Designing a minibinder against a Gordonia TY-Chap protein

The target was a TY-Chap N-terminal domain-containing protein from Gordonia, and the sequence used may represent just one domain of it.

Target sequence: MTTEAYDDDFDGYDDQIAESWREFTADLAARLGDLRFGSFEFIDLAHPVGNREQLLIAFRANRAGRVRATVPKRALVGTRQPDWSQTQRTFEALDWRYLSRKDEYIREFGRRQLYQAAVQSITLLRGQWGVTHPSFLTLTDPISTVHPFSLTG

Starting binder, 88 residues: MAEEIREKLRELLAEMERRGKDAASVYEATQEAREAVQDAFDAIVEENPGSLTPEELAELEDALEESRRMIRRMTLKLLKEVPAAEAA

Structure prediction before any mutation:
């Protein structure tokens, strides 16, 4: 009812954002389908923000072509600590499990579930990390693979 | 009441617009705005334990979701205005 502060194009941005996420989802799914045993695919924040971990999600293929997605607990810490009870429920609702020894959440996806892996990854990126546009993310090529979760330190 | 969240949203959108001069600044401002609106929601709930009706809680949740949509839209608007985020 009160005076609108935003122009008409503002509403149309939702469709553009949705299309960008569909494209990112399809690109990720294709990369996971091409992922070879022993290689990794990573989703990183494109820009540093404070002390936040830039590596968010890692993917690794096993020899049968199944893909393990991994989110280290340290990647879930932003400028503030998250609500850990809610975080646990979010991952459990997506059928991820917590590995206490490695302090990480994981889920394995079969060869016919790679699009689902991409969709769940976008769900987490948008919901858990609040990423509002895929331009804030990069997909790291396997040739640049250093195991960020197993780096010295 | 949802009005507090909407007032906070207006302040946060203005701050995003003021700060969002490159892609990194847009991202940082976006994350801060999302966190701040969640904090405002949480504060109302914590200050009214057991005194919010289901209808009042639903209204607060709707305001929070509306705020998230508006922040997301402002993000794209700003990304189109900065050099690193321009479409083609």
């Amino acid at each position: 009812m009160t005076t609108e502060a935003y122009d008409d194009d503002f509403d149309g941005y939702d469709d553009q954002i949705a299309e960008s996420w569909r494209e990112f989802t399809a690109d990720l799914a294709a990369r996971l389908g091409d992922l070879r045993f022993g290689s990794f695919e990573f989703i990183d924040l494109a820009h540093p923000v404070g002390n936040r971990e830039q590596l968010l999600i890692a993917f690794r293929a096993n020899r049968a072509g199944r893909v393990r997605a991994t989110v280290p607990k340290r990647a879930l810490v932003g400028t503030r600590q998250p609500d850990w009870s809610q975080t646990q429920r979010t991952f459990e609702a997506l059928d991820w499990r917590y590995l206490s020894r490695k302090d990480e959440y994981i889920r394995e996806f079969g060869r016919r579930q790679l699009y689902q892996a991409a969709v769940q990854s976008i769900t987490l990126l948008r919901g858990q990390w609040g990423v509002t546009h895929p331009s804030f993310l990069t997909l790291t090529d396997p040739i640049s693979t250093v195991h960020p979760f197993s780096l010295t330190g | 009441m949802a009005e507090e969240i909407r007032e906070k949203l207006r302040e946060l959108l203005a701050e995003m617009e003021r700060r969002g001069k490159d892609a990194a600044s847009v991202y940082e401002a976006t994350q801060e705005a999302r966190e701040a609106v969640q904090d405002a929601f949480d504060a109302i709930v914590e200050e009214n334990p057991g005194s919010l009706t289901p209808e009042e809680l639903a209204e607060l949740e709707d305001a929070l979701e509306e705020s998230r949509r508006m922040i997301r839209r402002m993000t794209l608007k700003l990304l189109k205005e900065v050099p690193a985020a321009e479409a083609a």

The site comprised a helical stretch of the target bearing Tyr6, Phe10 and Tyr13, loops around His47 and Arg80, and the segment from Arg126 to Phe136. The binder met it mainly through its second and third helices. All structures and outcomes were predicted computationally, not measured by experiment. Each candidate carried swaps in the best binder so far, called the parent sequence.

The first candidate changed valine 26 to isoleucine in the second helix, where the valine rested against the target's Phe136. The modelled interface improved greatly, and this became the parent sequence. Ile26 kept the contact, although the binder's Glu35 lost a hydrogen bond to the target's Thr79. The extra carbon probably fitted the ring more snugly.

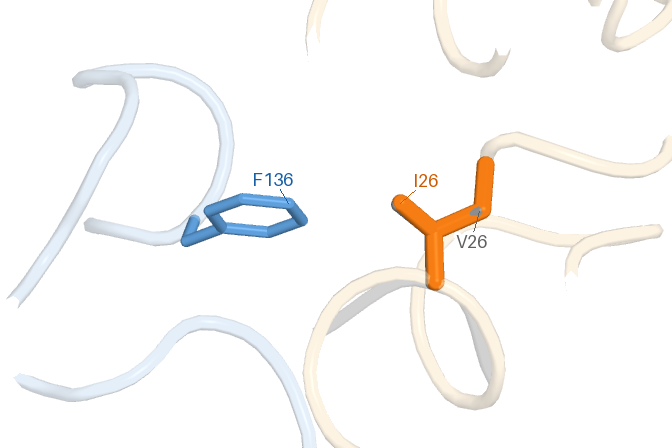
Valine 26 to isoleucine beside Phe136, with the old side chain gray, the new one orange and the target blue. The close-ups each come from a single predicted structure, whose polar contacts are dashed; the description keeps to bonds found in a majority of the models.

Next, isoleucine 26 to methionine was paired with arginine 34 to phenylalanine on the same helix. Ile26 lay against the target's Phe136, while Arg34 grazed its Arg126, Gly130 and Thr132. The pair was predicted to weaken binding severely. The binder could not be placed reliably, and neither swap could be blamed alone.

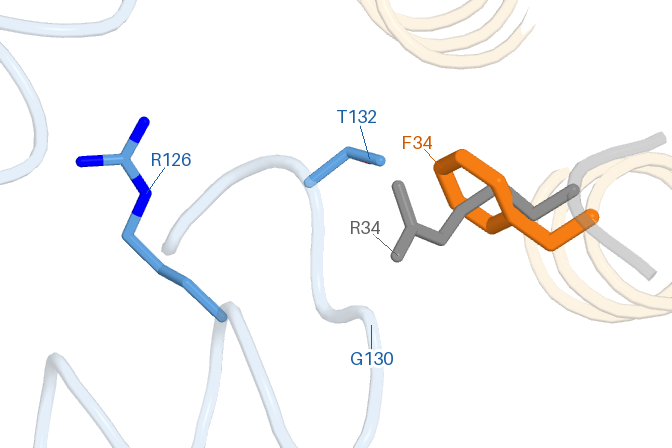
Arginine 34 to phenylalanine, with the target's Arg126, Gly130 and Thr132.

Glutamate 28 to leucine replaced a second-helix residue that leaned on the target's Val49. The modelled interface deteriorated sharply. Leucine only brushed Val49, and the binder's Thr75 and Lys77 lost interactions with the target's Thr132 and Phe10. New polar contacts with the target's Thr79 and Arg80 suggested that the binder had shifted unprofitably.

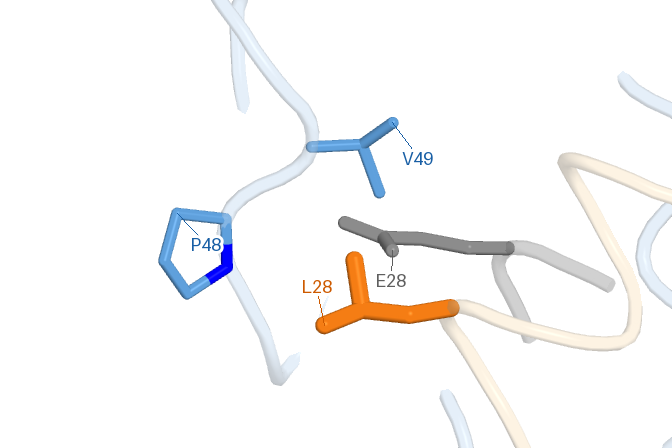
Glutamate 28 to leucine near the target's Pro48 and Val49.

In the first helix, glutamate 17 to proline altered a residue that lightly touched the target's Tyr6. This was predicted to impair binding. Proline made no lasting contact, and the binder's Thr75 lost its hold on the target's Thr132. Lacking a backbone amide hydrogen, proline may have disturbed the helix and its neighbours.

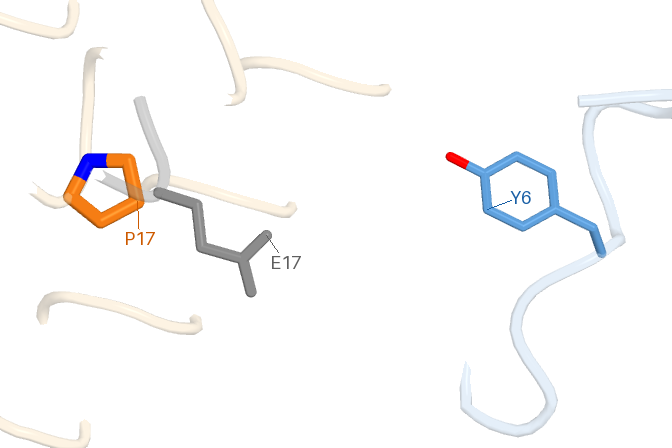
Glutamate 17 to proline beside the target's Tyr6.

Tyrosine 27 to methionine changed a second-helix residue nestled among the target's Leu45, Val49 and Phe136. By the model, this candidate was far less likely to bind. No dependable arrangement emerged, perhaps because a flexible chain could not span those hydrophobic residues as a broad ring did.

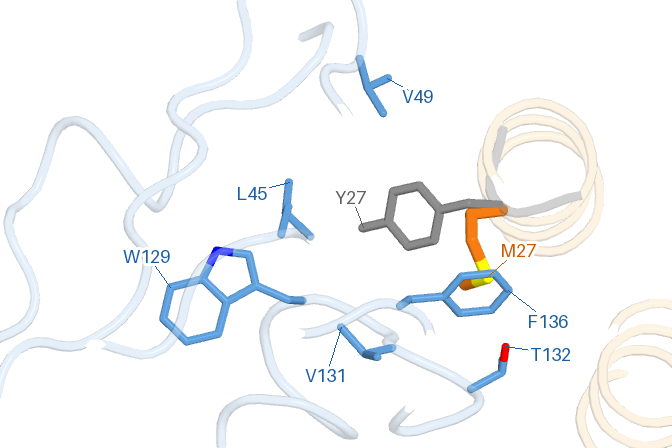
Tyrosine 27 to methionine, overlaid on the parent's pose, with the target's Leu45, Val49 and Phe136.

On the third helix, leucine 79 to phenylalanine enlarged a side chain lying against the target's His133 and Phe136. The swap was predicted to destabilize the complex greatly. The binder's position became uncertain, and the rigid ring may have been too bulky for the space.

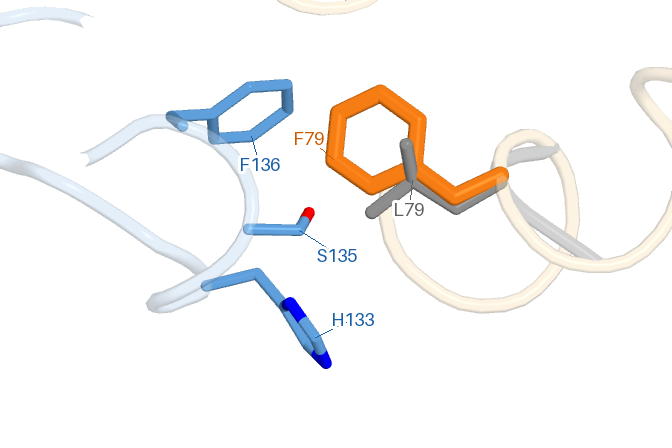
Leucine 79 to phenylalanine, overlaid on the parent's pose, with the target's His133, Ser135 and Phe136.

Arginine 72 to tryptophan replaced a third-helix residue that touched the target's Ile17 and Thr132 and sat near the like charge of its Arg126. Predicted binding weakened drastically, with no convincing placement. Any relief from repulsion was presumably outweighed by the indole's bulk or the loss of arginine's flexible reach.

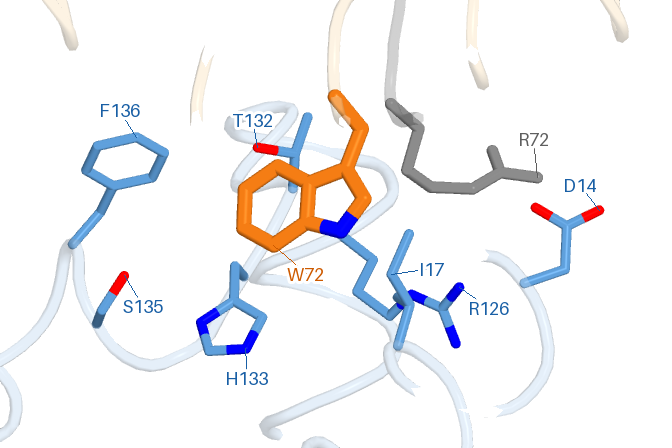
Arginine 72 to tryptophan amid the target's Asp14, Ile17, Arg126 and Thr132.

Threonine 30 to leucine changed a second-helix contact with the target's Thr132. The model made this candidate much less likely to bind and left its position unresolved. A small side chain probably suited this close approach better.

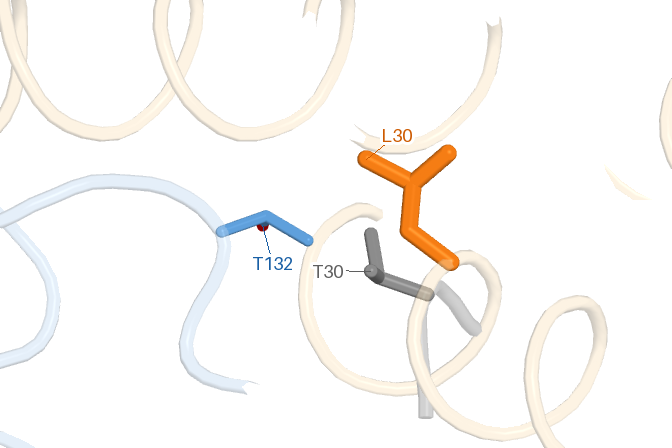
Threonine 30 to leucine, overlaid on the parent's pose, facing the target's Thr132.

Lysine 80 to valine came next. This third-helix lysine lay along the target's Tyr13 and hydrogen-bonded to its Gln16. The swap was predicted to impair binding severely, and no trustworthy complex resulted. Short and nonpolar, valine could not supply that hydrogen bond and probably reached the ring poorly.

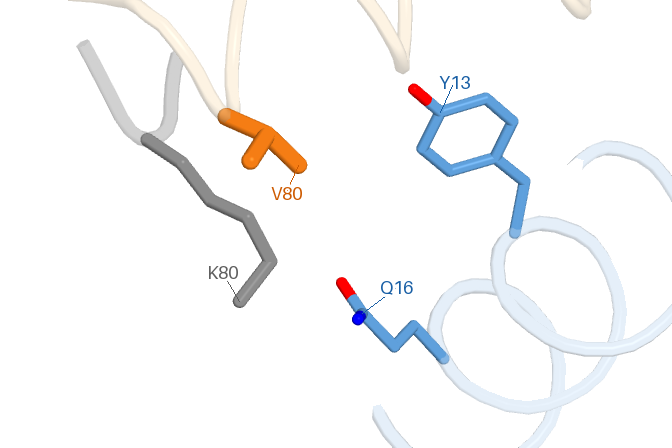
Lysine 80 to valine beside the target's Tyr13 and Gln16.

Another candidate combined aspartate 39 to threonine, in the second helix, with lysine 80 to glutamate. Asp39 formed a salt bridge with the target's Arg80, while Lys80 met its Tyr13 and Gln16. The modelled interface deteriorated greatly and lost any definite geometry. Removing the bridge or reversing the lysine's charge near an acidic target helix could each have contributed.

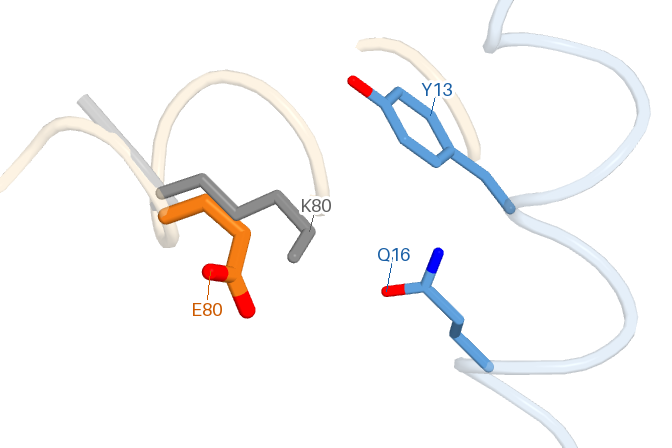
Lysine 80 to glutamate, overlaid on the parent's pose, with the target's Tyr13 and Gln16.

Lysine 80 to glutamate was then tried with tyrosine 27 to aspartate, changing the lysine's contacts with the target's Tyr13 and Gln16 and the tyrosine's with its Leu45, Val49 and Phe136. Together they were predicted to destabilize the complex heavily, leaving no reliable fit. A carboxylate in that hydrophobic patch would probably be costly, although its share could not be isolated.

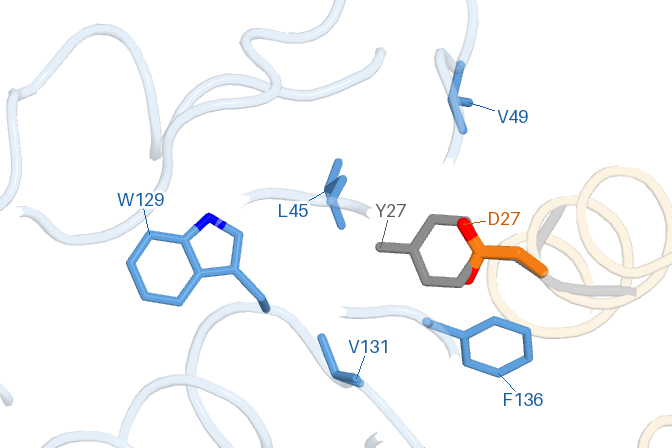
Tyrosine 27 to aspartate, overlaid on the parent's pose, among the target's Leu45, Val49 and Phe136.

Alanine 24 to valine altered a residue early in the second helix that touched the target's His47. Binding became far less likely by the model, which found no settled placement. Valine's branching close to the backbone may have crowded the target loop or strained the helix.

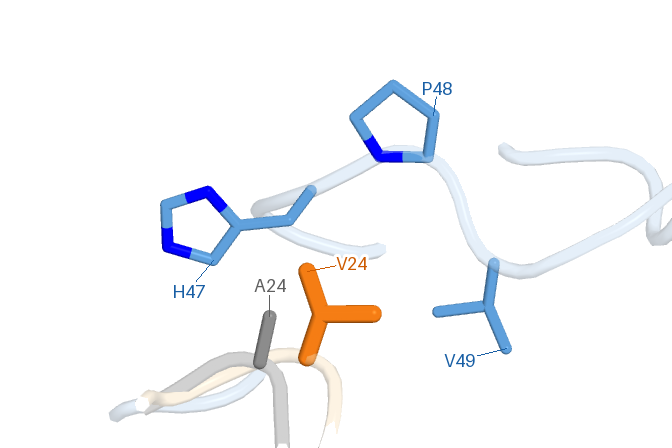
Alanine 24 to valine near the target's His47, Pro48 and Val49.

Alanine 23 to lysine changed the adjacent residue, which also touched the target's His47. This was predicted to strengthen binding, and it joined Ile26 in the parent sequence. Lys23 retained His47, reached the target's Phe136 and hydrogen-bonded to the backbone of its Ser135. That longer reach apparently outweighed a lost contact between the binder's Arg72 and the target's Ile17.

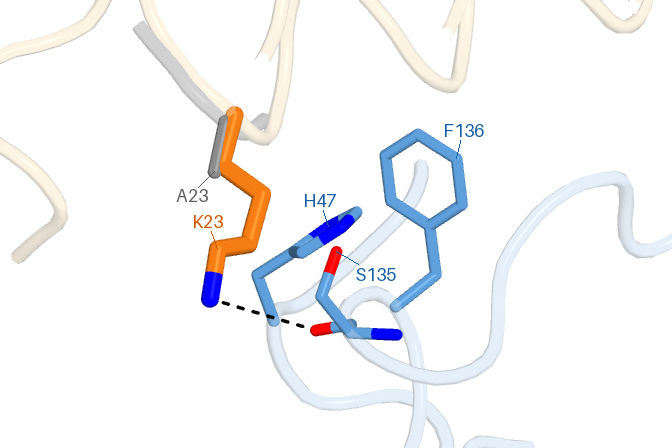
Alanine 23 to lysine with the target's His47, Ser135 and Phe136.

Glutamine 31 to isoleucine and arginine 34 to histidine were made together in the second helix. Gln31 hydrogen-bonded to the backbone of the target's Trp129, and Arg34 rested on its Gly130. The pair was predicted to impair binding greatly, and the binder could not be positioned with confidence. Losing the hydrogen bond was a plausible cause, but the histidine could also have mattered.

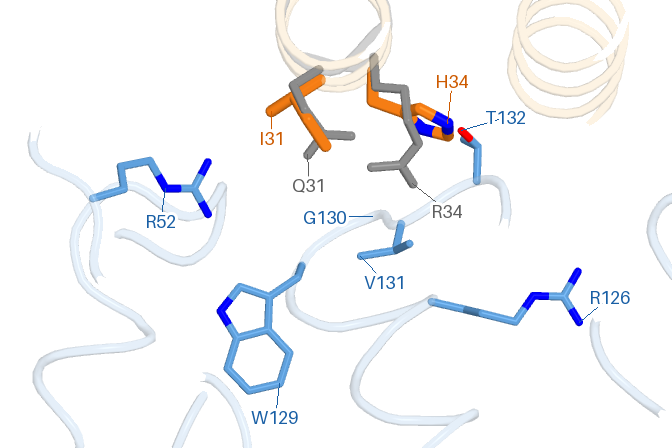
Glutamine 31 to isoleucine and arginine 34 to histidine, overlaid on the parent's pose, near the target's Trp129 and Gly130.

Serine 51 to threonine accompanied arginine 73 to asparagine. Ser51 sat in a loop without persistent target contact, whereas third-helix Arg73 touched the target's Phe10 and Tyr13 and formed a salt bridge with its Asp14. The modelled interface improved, and both swaps entered the parent sequence. Thr51 stayed clear of the target, and Asn73 kept both aromatic contacts. The binder's Arg69 and Arg72 now paired with Asp14, and its Leu9 met the target's Thr3. Shortening residue 73 may have freed Asp14 for those arginines, although neither swap was tested alone.

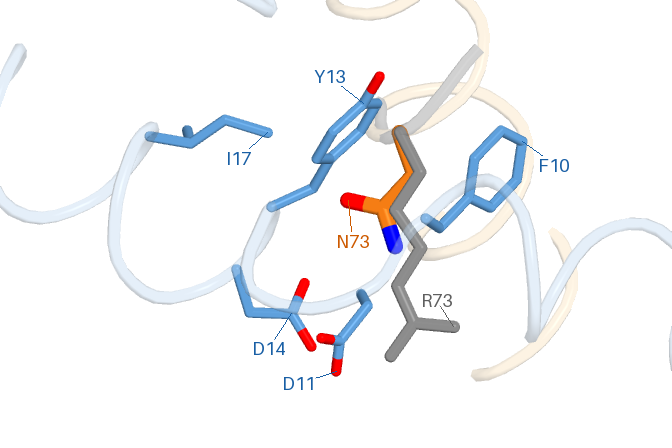
Arginine 73 to asparagine beside the target's Phe10, Tyr13 and Asp14.

Alanine 24 to lysine was combined with valine 37 to leucine in the second helix. Ala24 touched the target's His47, while Val37 had no consistent target partner. Predicted binding was essentially unchanged, so the parent sequence was retained. Lys24 kept His47 and hydrogen-bonded to the backbone of the target's Pro48, and Leu37 remained unengaged. That gain was perhaps offset as the binder's Leu9, Lys23 and Arg72 lost interactions with the target's Thr3, His47 and Asp14, respectively. Size alone therefore seemed not to explain the earlier result with valine at 24.

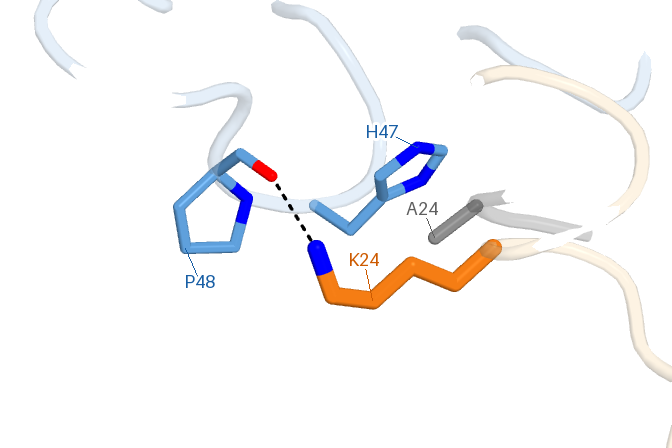
Alanine 24 to lysine beside the target's His47 and Pro48.

The best design carried valine 26 to isoleucine, alanine 23 to lysine, serine 51 to threonine and arginine 73 to asparagine. By the model, it was far more likely to bind than the starting design, and its interface was predicted with confidence.

Final sequence: MAEEIREKLRELLAEMERRGKDKASIYEATQEAREAVQDAFDAIVEENPGTLTPEELAELEDALEESRRMIRNMTLKLLKEVPAAEAA

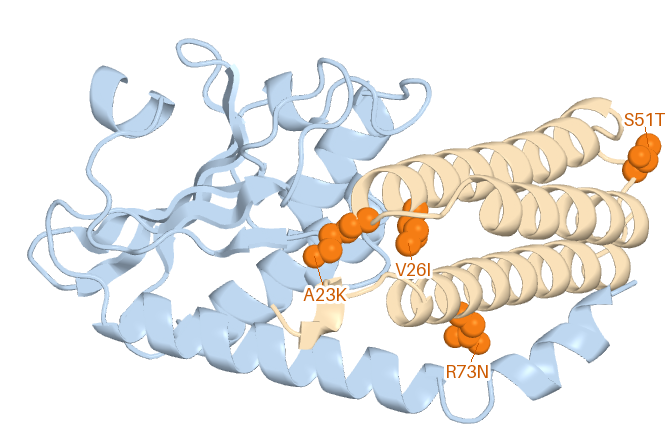
The final complex, with the target pale blue, the binder pale orange and the changed side chains as orange spheres.

Overall, the predictions favored a binder that surrounded the target's Phe136 with isoleucine at 26, an aromatic ring at 27, leucine at 79 and a lysine at 23 long enough to reach the target backbone. Small threonines at 30 and 75 met the target's Thr132, glutamate at 28 covered its Val49, and glutamine at 31 supplied a backbone hydrogen bond. Along the target's aromatic, acidic helix, the favored binder offered Lys80 to Tyr13 and Gln16, Asn73 to Phe10 and Tyr13, and Arg69 and Arg72 to Asp14. The predictions argued against added bulk at binder positions 30, 72 and 79, valine at 24 or 80, methionine at 27, leucine at 28 and proline at 17. Acidic residues at 27 or 80 and rings at 34 also looked unfavorable, although they appeared only in paired swaps.